Biochemist: What surface does this 71-residue minibinder cover? Its target is a bacterial protein containing a type II restriction endonuclease NgoFVII C-terminal B3-like DNA-binding domain.

Target: MPKKGDYFIVSLTKSNLSWGTNRHTDSRDKIDGEAYISIPREKAVQFEIYNSNKGKEGIGYNEFNATSDDGLLKVTVKVAGSTKANDVYAKNLQTSGDLKKLGVWFNQINAAVGDRIEVHWISSTDIILTKI

Starting binder: QLARYLSFYKELDENEQEHFLRELAEAEKNGGGPAVEKVIKRFALYEEIARRAERERRRQQAGSESERRRQ

Structural biologist: Two binder helices lie across several strands and nearby loops, where charged side chains border exposed isoleucines. Every structure and binding outcome here is predicted rather than measured.

Biochemist: What happens with E16G, H19K and R22K in helix 1?

Structural biologist: They are predicted to impair binding severely. The binder's E16 had paired with target K4, and its H19 had touched target Y7 and E118; now no reliable complex emerges. Glycine may also weaken the helix, but the effects cannot be separated.

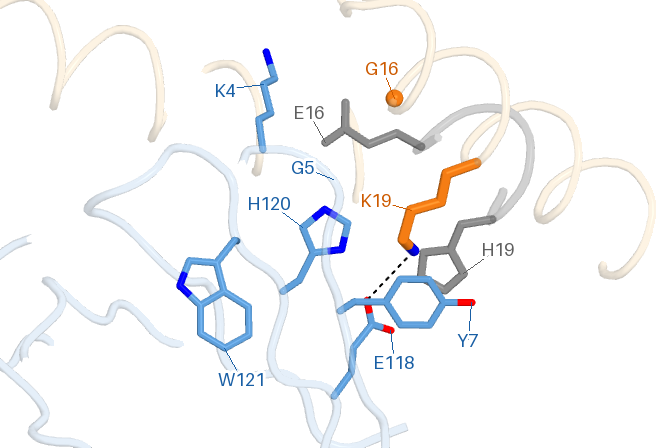
H19K and E16G, with old side chains in gray, new in orange, and target residues including K4, Y7 and E118 in blue. Each close-up shows one of several predicted models, with close polar atoms joined by dashes; the text counts only contacts that most of the models share.

Biochemist: And N15Q, K41R and A53V?

Structural biologist: This variant is a better predicted binder and becomes the current lead. Where N15 only grazed the target, the longer Q15 hydrogen-bonds to target K3, D6 and the G5 backbone. In helix 2, V53 reaches target I122 and D126, where alanine made little contact. Either could explain the gain, while binder position 41 stays uninvolved.

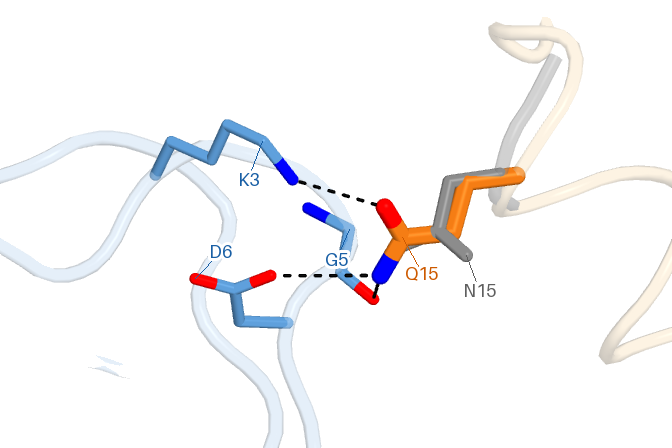
N15Q beside target K3, G5 and D6.

Biochemist: What about E16D, H19N, R22S and E56D?

Structural biologist: A large predicted loss, with no dependable placement. The original side chains reached target K4, E118, Y7 and K74, respectively. All the replacements are smaller and may fall short.

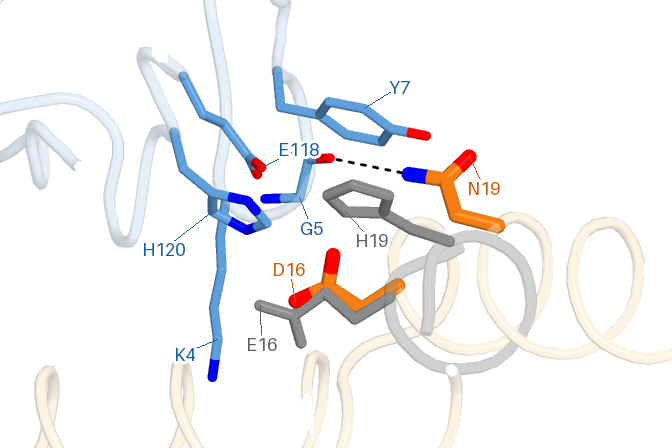
E16D and H19N near target K4, Y7, E118 and H120.

Biochemist: Does E65P change anything?

Structural biologist: Predicted binding is essentially unchanged. Proline usually disturbs a helix, but this position lies late in helix 2, and neither residue keeps contact with the target.

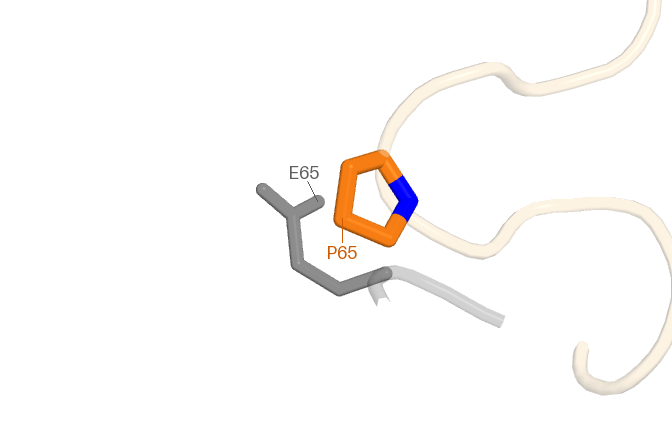
E65P, with no target residue close enough to show.

Biochemist: How do E16D, E47A and E56D fare?

Structural biologist: They are computed to be strongly unfavorable, leaving the binding mode uncertain. Binder E47 only brushed target K4, so shortening the glutamates that formed salt bridges with target K4 and K74 seems the likelier cause.

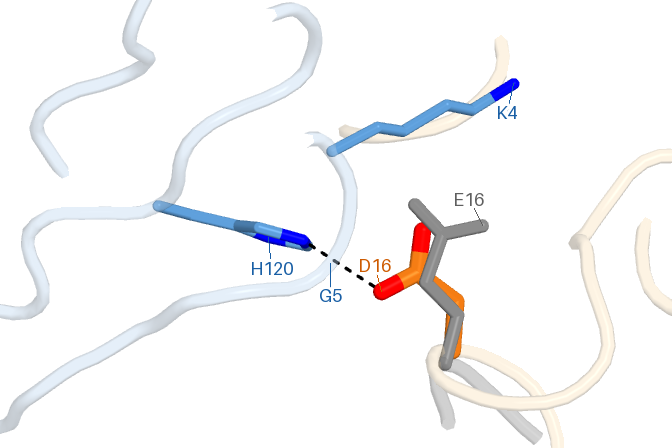
E16D beside target K4, G5 and H120.

Biochemist: What does the charge reversal R22E do?

Structural biologist: It is computed to be neutral, and the current lead stays. Arginine hydrogen-bonded to target Y7, whereas glutamate hardly reaches it, suggesting that this bond is dispensable.

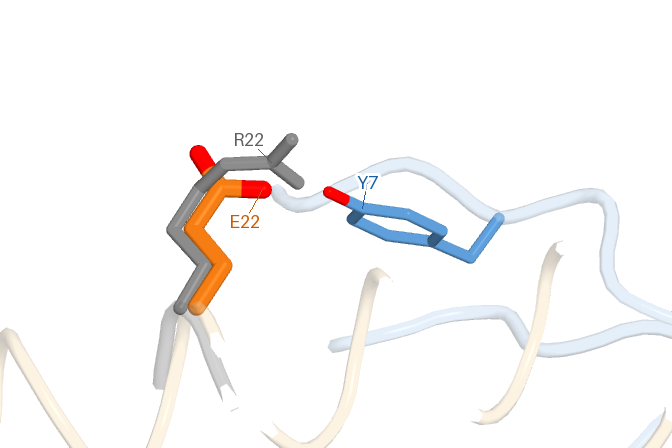
R22E next to target Y7.

Biochemist: And E16S, R42S and E47D together?

Structural biologist: That is a far poorer predicted binder, without a credible docking arrangement. Binder E16 and R42 had formed salt bridges with target K4 and E118. Short, uncharged serines can supply neither, which plausibly explains the result.

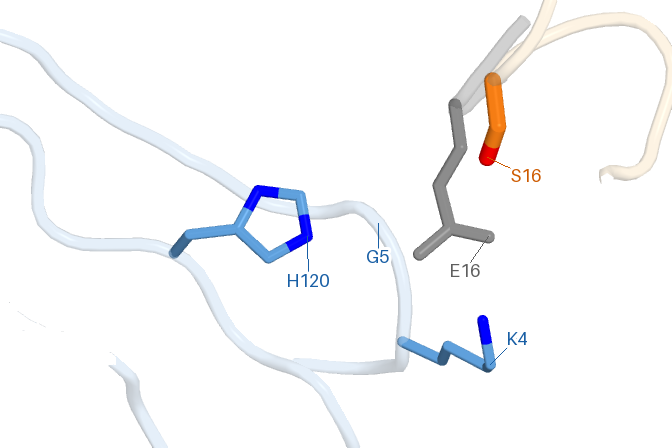
E16S near target K4, G5 and H120.

Biochemist: What about R42K alone?

Structural biologist: Predicted binding holds about level, and the edit is not kept. From helix 2, lysine preserves the salt bridge to target E118 but gives up packing against target I132. Binder H19 also loses its hydrogen bond to target E118. The positive charge may be what counts.

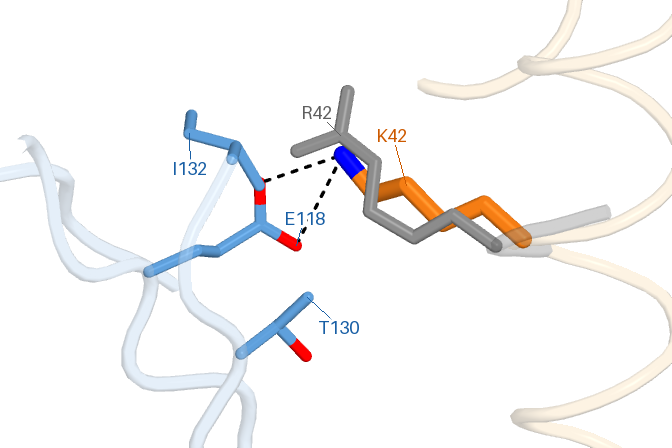
R42K with target E118, T130 and I132.

Biochemist: How does E23Y turn out?

Structural biologist: It is predicted to impair binding sharply, and the binder has no clear placement. This helix 1 glutamate only skimmed target I9, so its contacts do not explain the loss. The bulky ring might crowd the interface.

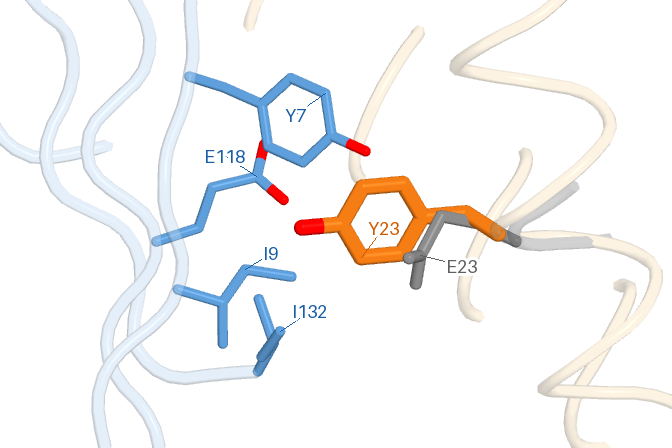
E23Y among target Y7, I9, E118 and I132.

Biochemist: What comes of E16Q, E47W and R57Y?

Structural biologist: A predicted loss. Binder Q16 still rests against target K4 and G5 and hydrogen-bonds to H120, but cannot form the salt bridge. Replacing R57 removes a hydrogen bond to target T125 and a salt bridge to D126, and neither new aromatic finds a steady partner. The missing charge pairs may be responsible.

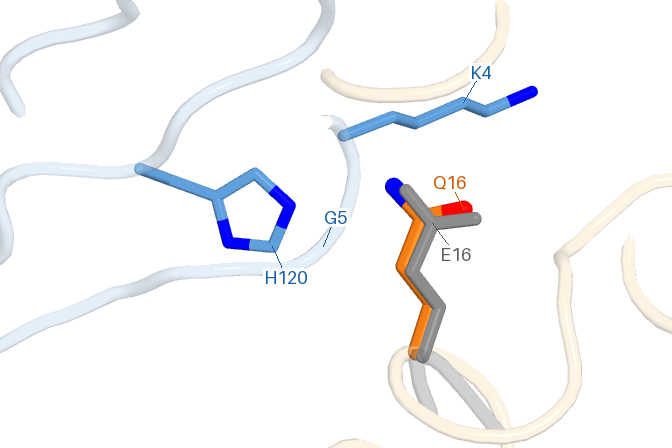
E16Q beside target K4, G5 and H120.

Biochemist: And E16Q with E23F and E47R?

Structural biologist: The set is computed to be highly unfavorable, with no trustworthy complex. Target K4 loses its acidic partner, binder E16, and might be repelled by the new arginine. Binder position 23 again receives a ring, which may contribute.

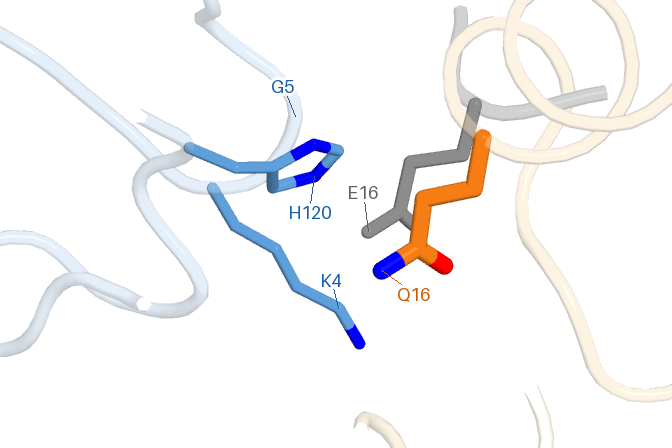
E16Q with target K4, G5 and H120 nearby.

Biochemist: What about Y46H, E47Y, I49D and R57M in helix 2?

Structural biologist: They bring a large predicted loss and leave the binder's position unresolved. Its Y46 and I49 had both covered target I128, and its R57 had paired with target D126. A smaller, more polar ring and an aspartate probably suit that greasy patch poorly, and methionine offers no charge.

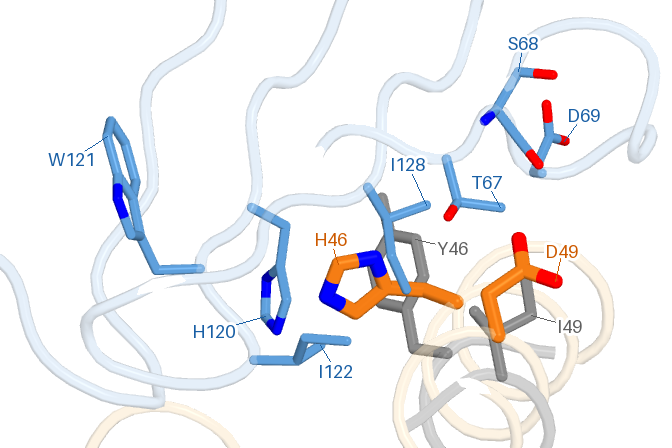
Y46H and I49D near target T67, D69, H120, I122 and I128.

Biochemist: How does E16W compare?

Structural biologist: It makes a poorer predicted binder. Tryptophan lies against target K4, H120 and I122 but sacrifices glutamate's salt bridge, and binder Q15 loses its hold on target G5 and D6. Binder D13 gains a salt bridge to target K4, apparently without making up the difference.

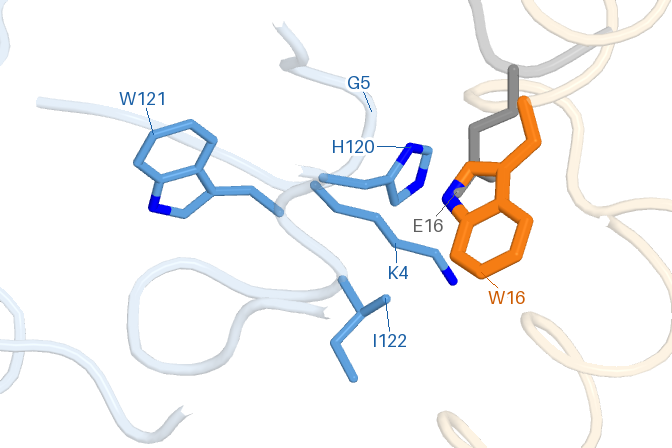
E16W among target K4, G5, H120 and I122.

Biochemist: And Y46F, E47D and E56Q?

Structural biologist: Together they are predicted to impair binding greatly, yielding no convincing complex. Phenylalanine lacks the hydroxyl that bonded to target E118 and T130, glutamine cannot form the salt bridge to target K74, and aspartate has less reach toward target K4. No single edit can be blamed.

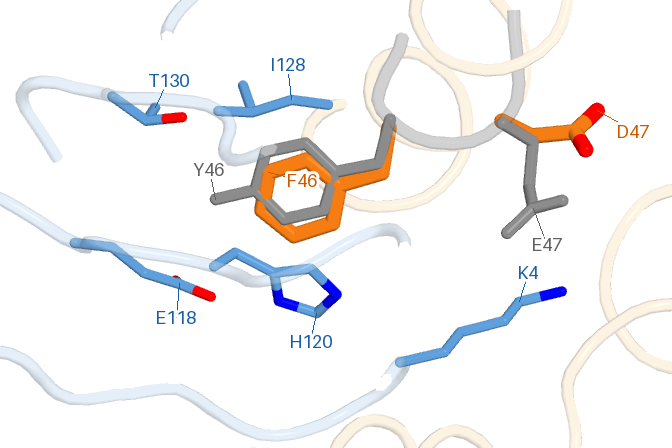
Y46F and E47D with target K4, E118, H120, I128 and T130.

Biochemist: What does D13T do?

Structural biologist: It is predicted to improve binding and joins the current lead. In the loop before helix 1, aspartate scarcely met target K4, while threonine settles against it. Its methyl group may suit the hydrocarbon stem of that lysine.

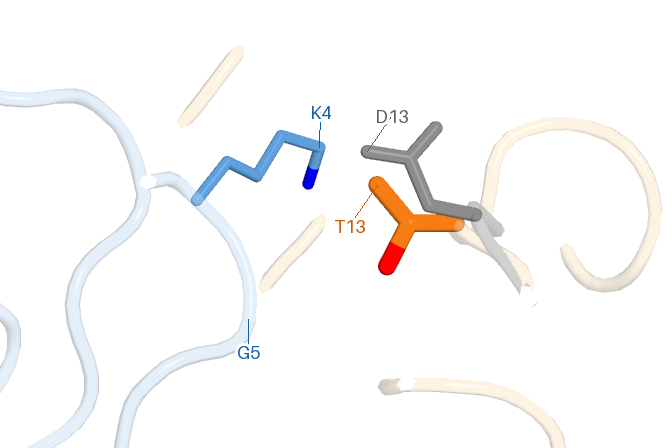
D13T beside target K4 and G5.

Biochemist: And E16D by itself?

Structural biologist: The edit is computed to be unfavorable. Aspartate retains the hydrogen bond to target H120 but loses the salt bridge to K4 and the packing against K4, G5 and H120. Since the charge is unchanged, length appears to matter.

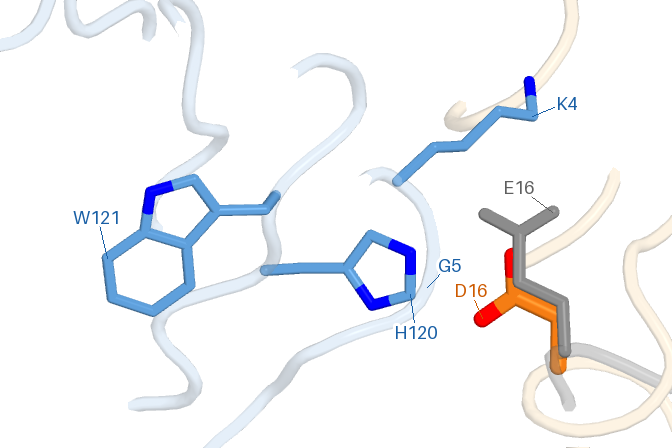
E16D near target K4, G5, H120 and W121.

Biochemist: How about K38R, Y46F, I49E and E56R?

Structural biologist: A predicted gain, and all four enter the current lead. Binder F46 gives up tyrosine's hydrogen bonds but still lies against target E118, H120 and I128, and adds I122. Binder E56 had no stable partner in the preceding lead, whereas R56 forms a salt bridge with target D126. Binder E49 keeps contact with target I128 but not T67, and position 38 remains free. The new charge pair and ring packing may both help, though neither is isolated.

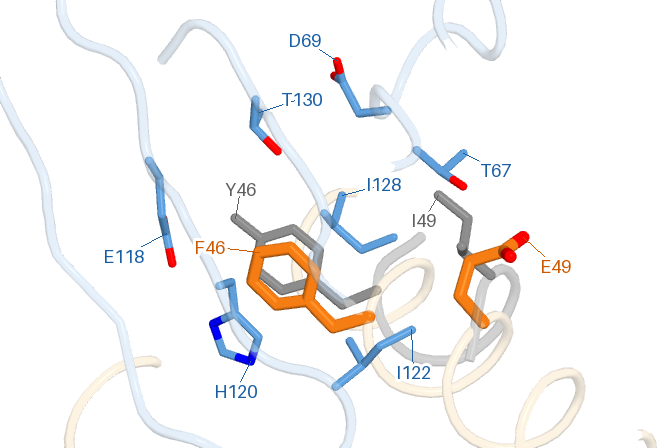
Y46F and I49E with target T67, E118, H120, I122 and I128.

Biochemist: What happens with T13Y, E16M and F46T?

Structural biologist: This variant is a much poorer predicted binder, with no well-defined fit. Both binder T13 and E16 had touched target K4, and methionine cannot replace the salt bridge. Threonine is probably too small to cover target H120, I122 and I128 as phenylalanine did.

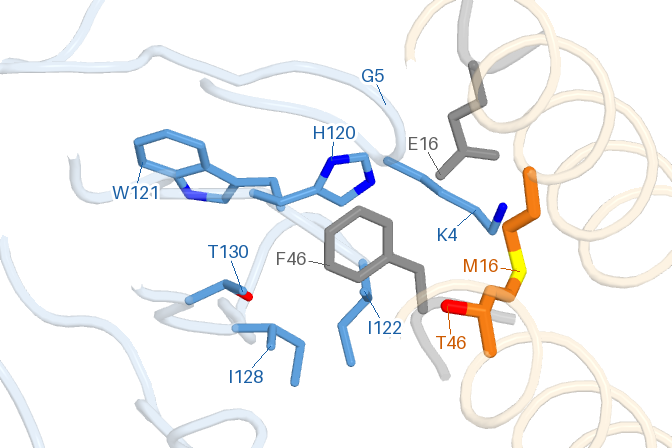
E16M and F46T near target K4, H120, I122 and I128.

Biochemist: Which design is best overall?

Structural biologist: The one carrying D13T, N15Q, K38R, K41R, Y46F, I49E, A53V and E56R. It is a far better predicted binder than the start, with a confidently modelled interface.

Its sequence: QLARYLSFYKELTEQEQEHFLRELAEAEKNGGGPAVERVIRRFALFEEEARRVERRRRRQQAGSESERRRQ

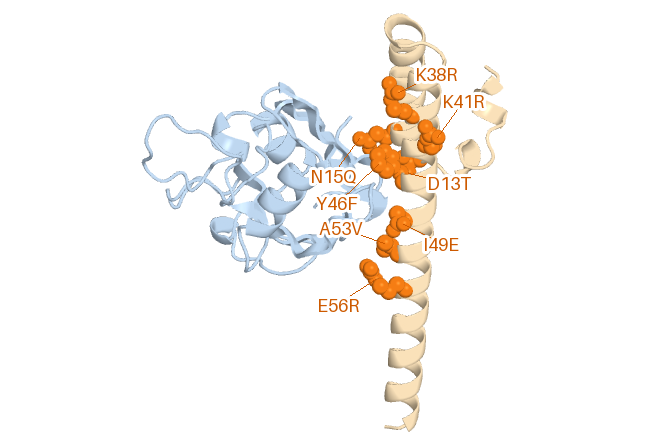
The whole complex, with the target pale blue, the binder pale orange and side chains that differ from the start as orange spheres.

Biochemist: So what does this target want from a binder?

Structural biologist: Around helix 1, the predictions favor glutamate at binder position 16, with both the charge and the reach for target K4, and threonine at 13 against the same lysine. Glutamine at 15 adds a bond to the target backbone, though its benefit appears only alongside other edits.

On helix 2, they favor a positive side chain at 42 for target E118, and phenylalanine or tyrosine at 46 over target H120 and I128. Valine at 53 and arginine at 56 meet target D126, again with support only from combined edits. Binder positions 22 and 65 look tolerant. The predictions argue against shortening, neutralizing or enlarging binder E16, placing an aromatic ring at 23, and, less certainly, putting a small polar residue at 46.